# Reading mutations in a minibinder against a Yersinia fimbrial protein

The target, a fimbrial protein from Yersinia: MAKTCEVLTPKINVPMGAVLKNTFKGVGSTSGERNFDIEVLCRGGVQANIVWQGGSSNGVITADSTSTSAGMGIQIFERDAPLVFDAEQPLGSLSTLTKLPYKARFYQTENRIAAGSLMTTAAFTVNYK

The starting binder, 63 residues long: MKIKKFLLYLNAYILDPDDLQKSYEDLKENIKNPPEKFKEMPEIKKFFIKLAEEYKKKYGLKD

Modelled complex:
């Protein structure tokens, strides 16, 4: 059996909902936590790594240029820690459908918040051998 | 070694509690005239439509 890995959906949408801007009490305030999974299907028993891109320190992705809001981002966690960007994270040996659990929440990045849309994008690659 | 790149979108809306009607009207305008990436991902547009309907009902807002 040939060794392969694939993510079943090449573009994944995580609907974060809406929040009232007065929920937030200053830079670092968070709200609206939710879980999501990335599903990876590997065959043949592969050693896999994941690399995330598009965020900064503390697991935060900032609003892209299509956003109309200001002062807010999305913070992502891998288990109990902020997501680490731009570094290989081991997934171990994978041979079946695997769900990779993550959490996301609103994160206040600036002292003032402007209402509007909050559009964030991240990318990831799955490397295997 | 094989590499495949994937995209994750996390999309949301921030409401102004001091002018919920305006926040709702702005949300509807973004749905009507979406950024180009919305046109390529209809599920994002569906999400914002559902969100607008939910918040219209929750806060008694007017079309």
């Amino acid at each position: 059996m040939a060794k392969t890995c694939e993510v079943l959906t090449p573009k994944i949408n995580v609907p974060m909902g809406a929040v009232l801007k007065n929920t937030f009490k200053g830079v670092g305030s968070t709200s609206g936590e939710r879980n999501f999974d990335i599903e990876v299907l590997c065959r043949g028993g592969v050693q896999a790594n994941i690399v995330w891109q598009g965020g900064s320190s503390n697991g935060v992705i900032t609003a892209d240029s299509t956003s109309t809001s200001a002062g807010m981002g999305i913070q992502i966690f891998e288990r109990d820690a902020p997501l680490v960007f731009d570094a290989e994270q081991p997934l171990g040996s994978l041979s079946t459908l695997t769900k990779l659990p993550y959490k996301a929440r609103f994160y206040q990045t600036e002292n003032r918040i402007a209402a509007g849309s909050l559009m964030t994008t991240a990318a990831f690659t799955v490397n295997y051998k | 070694m094989k590499i495949k790149k994937f995209l994750l979108y996390l999309n949301a809306y921030i409401l102004d509690p001091d002018d919920l009607q305006k926040s709702y009207e702005d949300l509807k305008e973004n749905i009507k005239n979406p950024p180009e990436k919305f046109k390529e991902m209809p599920e994002i547009k569906k999400f914002f439509i559902k969100l607008a309907e939910e918040y219209k009902k929750k806060y008694g807002l007017k079309d």

The binder lays a long strand between two stretches of the target, pairing its backbone with target P10 to K21 on one side and target G116 to V126 on the other. Binder L8, L10, A12 and I14 face hydrophobic target residues, while the binder's helices add contacts alongside. Below, residues are the binder's unless marked as the target's.

All structures and outcomes here are a model's predictions, plausible but untested by experiment. Each round mutates the incumbent, the best design so far, which changes only when a variant ranks higher.

## Round 1: K2Q and A12L

Q: What happens when the strand loses a charge and gains an inward-facing leucine?

A: K2Q with A12L ranks lower. Position 2 trades target Y128 for target T125. L12 reaches target M16 and I74, but L8, L10 and I14 all lose contacts. Crowding is plausible, though K2Q may contribute.

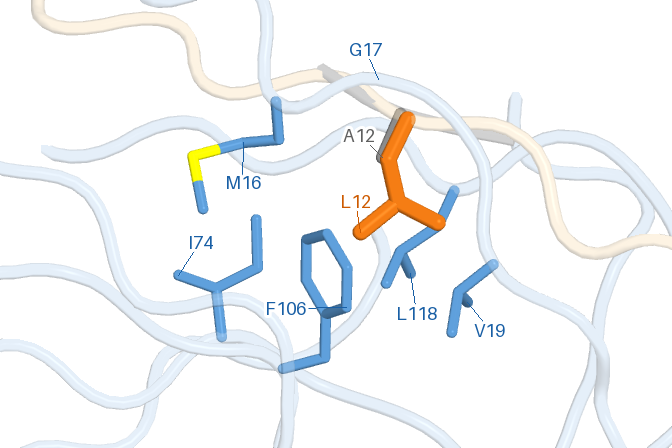
A12L, with the old side chain gray, the new one orange, and target residues including M16, I74 and F106 blue. Dashes in these pictures mark polar contacts in a single prediction; the text follows the consensus of the predictions, so the two can differ.

## Round 2: L51P and Y55F

Q: How does the third helix take a proline and a phenylalanine?

A: L51P with Y55F is expected to hurt. Both positions let go of target A18, and position 51 also leaves target G17. Proline lacks a backbone amide hydrogen and may distort the helix.

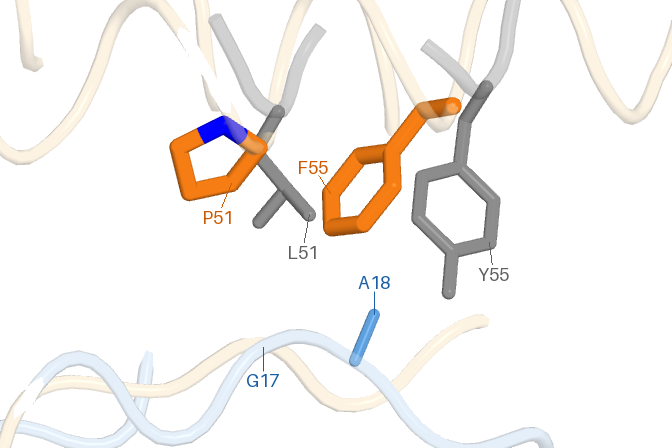
L51P and Y55F beside target G17 and A18.

## Round 3: A12S and D16Y

Q: What about serine in the strand and tyrosine in the following loop?

A: A12S with D16Y is predicted to be very damaging. Y16 touches target A115 but gives up the salt bridge to target K21. S12 adds a hydrogen bond to the backbone of target L118, yet puts a hydroxyl in greasy surroundings. Either could be costly.

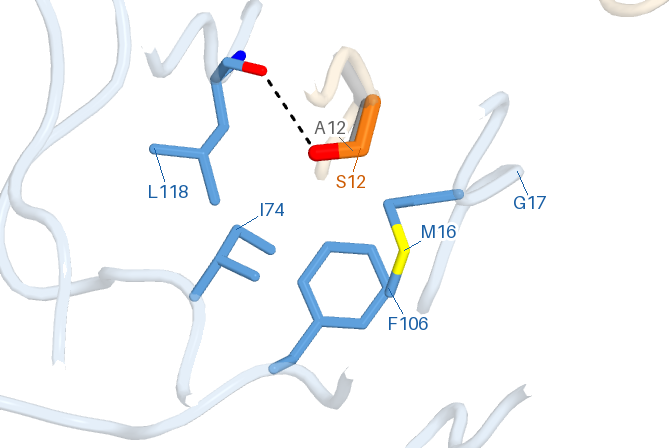
A12S among target M16, F106 and L118.

## Round 4: F6Y and F38E

Q: What if two phenylalanines become more polar?

A: F6Y with F38E is predicted to be tolerated, ranking about level. Y6 keeps the ring's contacts and hydrogen-bonds to the backbone of target V7, while E38 still meets target M119. Losses elsewhere, including E40's salt bridge to target K11, may offset any gain.

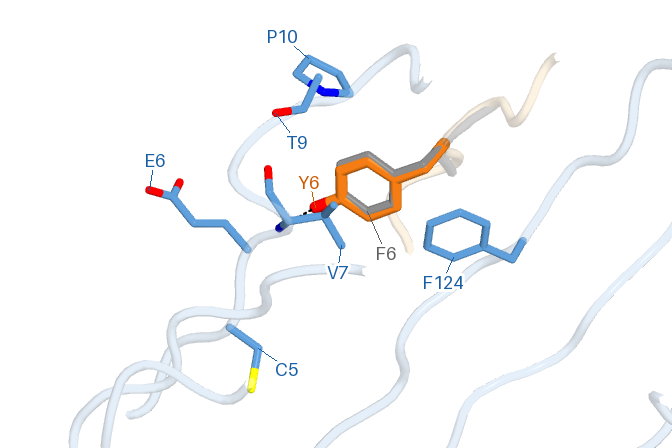
F6Y near target V7, P10 and F124.

## Round 5: Y9F and L20K

Q: Suppose the strand sheds a hydroxyl and the first helix gains a charge?

A: Y9F with L20K gives a poorer predicted binder. F9 retains tyrosine's contacts, including target K11 and T121. Position 20 loses only a faint touch on target L20, and E40's salt bridge disappears. The mutated residues' own contacts explain little.

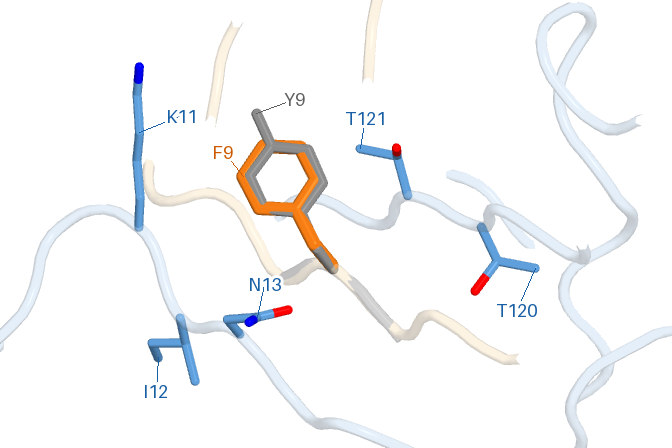
Y9F beside target K11 and T121.

## Round 6: K4L and Y9S

Q: What comes of making one strand residue greasier and another smaller?

A: K4L with Y9S leaves the ranking about unchanged. L4 settles against target C5, E6, V7 and Y128, while S9 loses target K11 and T121. Both keep their backbone pairing, and the side-chain effects may cancel.

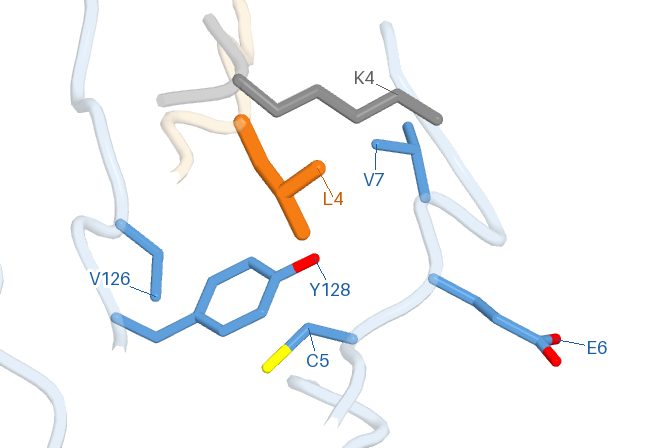
K4L with target C5, E6, V7 and Y128.

## Round 7: F6G and F47H

Q: How do glycine and histidine compare with phenylalanines in the strand and third helix?

A: F6G with F47H ranks higher and becomes the incumbent. G6 loses the ring's contacts with target V7, P10 and F124 but stays backbone-paired. H47 remains against target P15 and hydrogen-bonds to the backbone of target G17, while K4 gains a salt bridge to target E6. These polar bonds may outweigh the lost packing.

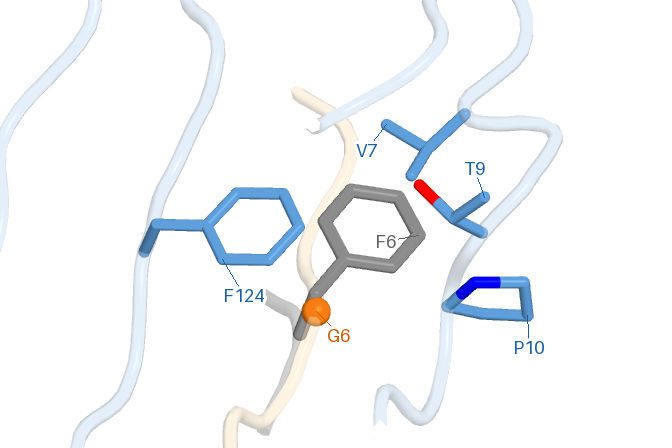
F6G near target V7, P10 and F124.

## Round 8: K2W and P17Q

Q: What do tryptophan and glutamine do at opposite ends of the strand?

A: K2W with P17Q is predicted to be harmless, without improving the rank. W2 meets target Y128 as lysine does. Q17, in the loop, trades target K21 for target L20 and bonds to the backbone of target N22, apparently an even exchange.

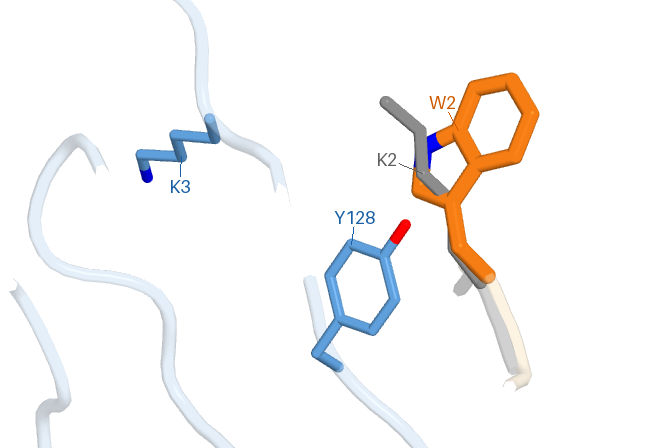
K2W beside target K3 and Y128.

## Round 9: M41N and Y59V

Q: What if a loop methionine turns polar and a third-helix tyrosine shrinks?

A: M41N with Y59V is predicted to be harmful. M41 rests against target K11 and N13, whereas asparagine only grazes the latter. V59 loses a marginal contact with target L20. Methionine's flexible reach may matter, but its effect is not isolated.

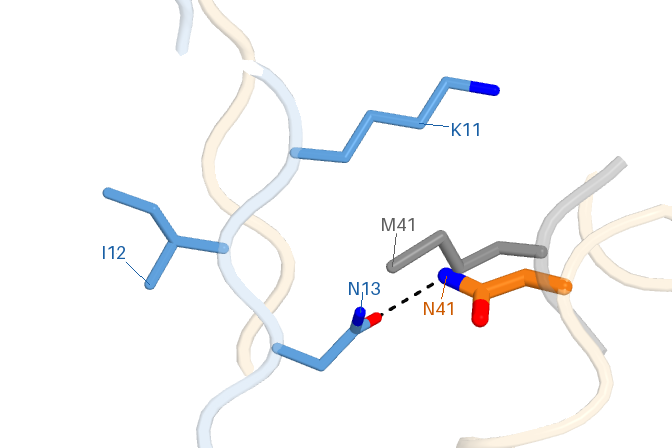
M41N near target K11, I12 and N13.

## Round 10: G6Y and N11F

Q: How does the strand respond to two added rings?

A: G6Y with N11F ranks alongside the incumbent. Y6 covers target V7, P10 and F124. F11 exchanges a hydrogen bond to target N13 for packing along target N13 to P15. Meanwhile K2 leaves target Y128, perhaps cancelling the gains.

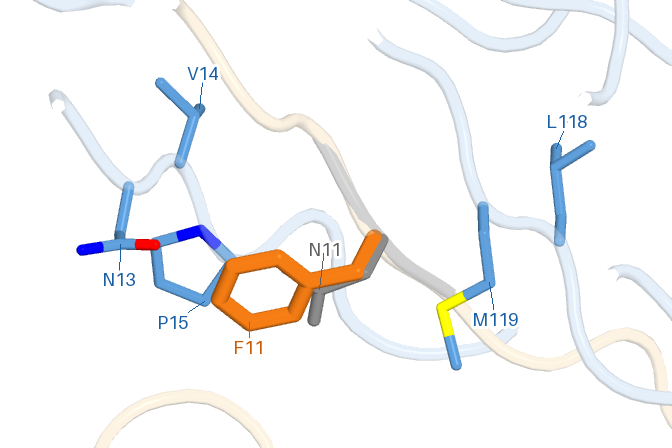
N11F among target N13, P15 and M119.

## Round 11: G6Y and Y9F

Q: And if that tyrosine comes with phenylalanine at position 9?

A: G6Y with Y9F is predicted to be neutral. Y6 makes the same contacts, K2 again leaves target Y128, and F9 keeps its pairing while touching target K11. This hints that L20K is the liability in round 5, although the backgrounds differ.

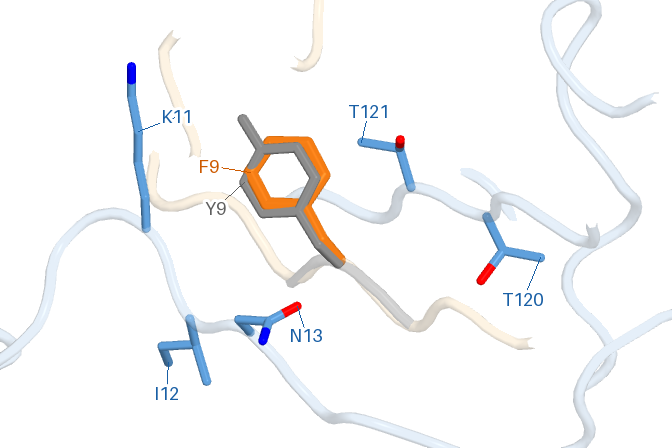
Y9F with target K11, N13 and T121.

## Round 12: L8V and Y55I

Q: What follows from smaller, beta-branched residues in the strand and third helix?

A: L8V with Y55I is predicted to be advantageous, and both carry forward. V8 keeps target F36 and W52, trading side-chain contacts with target I12 and A122 for target F124. I55 only skims target A18, where tyrosine sits closer. Valine's liking for strands is one possible reason, but neither mutation is tested alone.

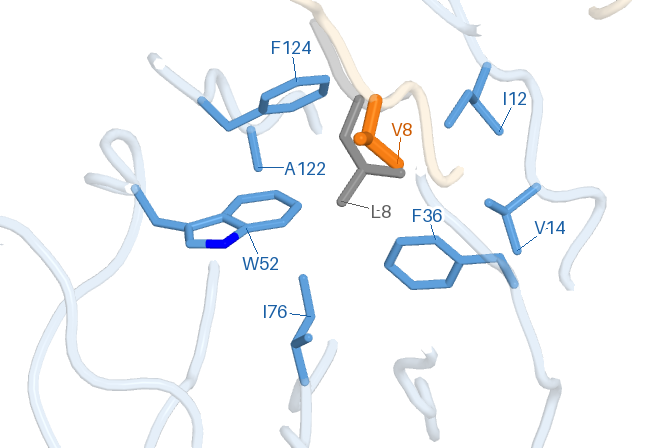
L8V among target F36, W52 and F124.

## Round 13: D16G and E43Y

Q: What happens when two acidic residues are replaced?

A: D16G with E43Y ranks far lower. Y43, in the third helix, still contacts target N13, but G16 loses the salt bridge to target K21. Round 3 shares that loss and the steep fall, suggesting that the charge pair matters.

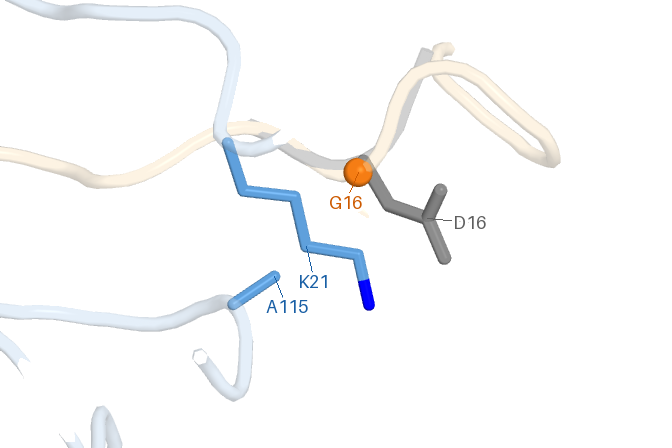
D16G beside target K21 and A115.

## Round 14: A12M and S23Y

Q: How does flexible methionine fare at position 12, with tyrosine in the first helix?

A: A12M with S23Y yields a poorer predicted binder. M12 adds side-chain contact with target V19 and L118, and Y23 leans on target A115 and G116. However, N11 loses its bond to target T120. As in round 1, position 12 may lack room.

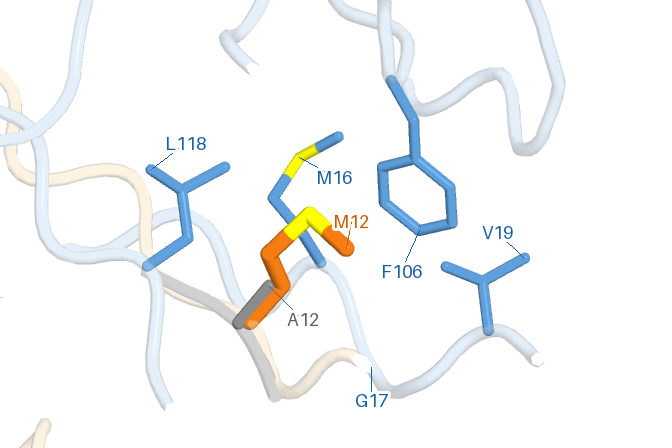
A12M among target M16, V19, F106 and L118.

## Round 15: Y13F and L20F

Q: What about phenylalanine in both the strand and the first helix?

A: Y13F with L20F ranks about the same. F13 keeps its pairing and still lies over target G116 and S117, so the hydroxyl seems dispensable. F20 makes fuller contact with target L20, without evident benefit.

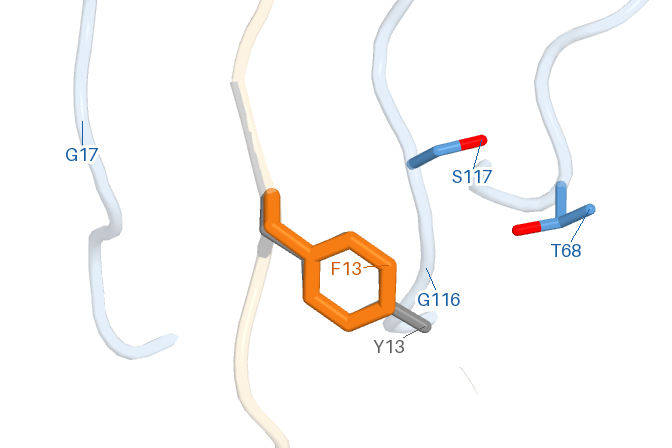
Y13F near target G116 and S117.

## Round 16: N11D and L15R

Q: How does the strand handle two new charges?

A: N11D with L15R is predicted to be tolerated, with no gain. D11 hydrogen-bonds to target N13 instead of target T120 and leaves target M119. R15 preserves leucine's contacts with target A18 and L20, probably through its aliphatic stem.

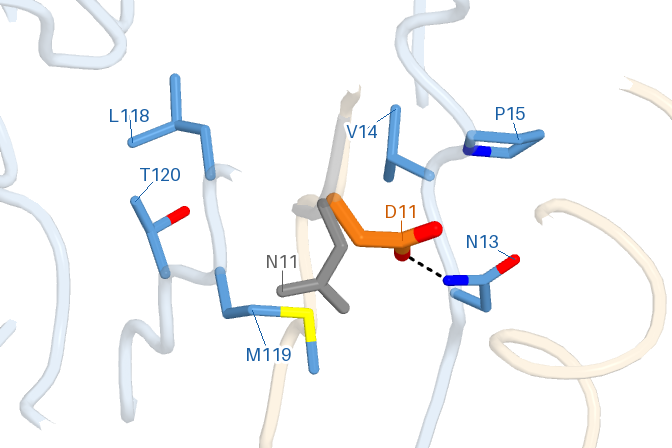
N11D with target N13, M119 and T120.

## Round 17: E40A and H47Y

Q: What if the second helix loses a glutamate and the third gains a tyrosine?

A: E40A with H47Y is expected to hurt. A40 loses a hydrogen bond to target K11, and neighbouring M41 slips from target I12 and N13. Y47 keeps histidine's contacts and adds a bond to the backbone of target M16. The losses around position 40 may dominate, though the larger ring could contribute.

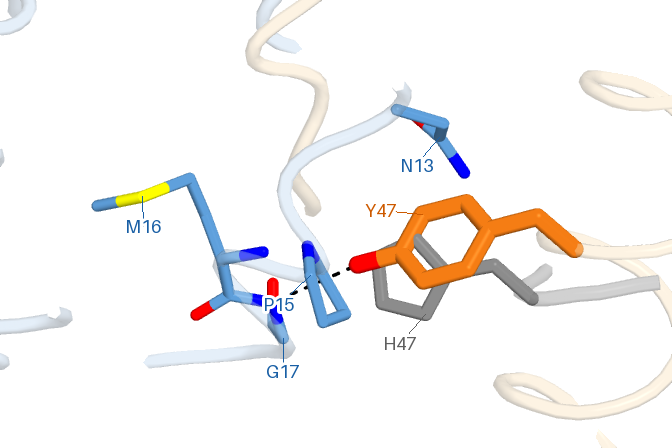
H47Y beside target P15, M16 and G17.

## What this target wants

The best design comes from round 12. It carries F6G, L8V, F47H and Y55I, ranks far above the start, and has a confidently predicted interface.

Its sequence: MKIKKGLVYLNAYILDPDDLQKSYEDLKENIKNPPEKFKEMPEIKKHFIKLAEEIKKKYGLKD

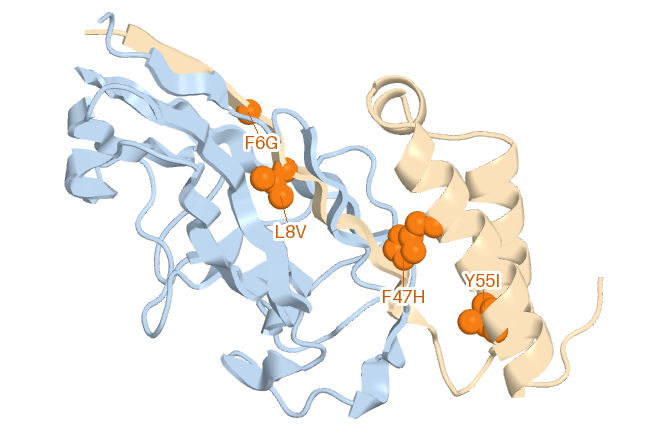
The final complex, with the target pale blue, the binder pale orange, and side chains that differ from the start as orange spheres.

The predictions favor a strand paired along both edges, with hydrophobic side chains facing inward: valine at 8, leucine at 10, alanine at 12 and isoleucine at 14. Positions 10 and 14 are never varied, so their case rests on contacts. Beyond the strand, the favored design has aspartate at 16 opposite target K21, methionine at 41 along target K11 to N13, and histidine at 47 bonding to target G17. Positions 6, 11 and 15 appear more permissive.

Because the mutations come in pairs, individual effects remain inferences. Still, the predictions argue against removing the charge at 16, making 12 bulky or polar, placing proline at 51, or shortening the side chains at 40 and 41. Extra contacts alone do not reliably make a better predicted binder.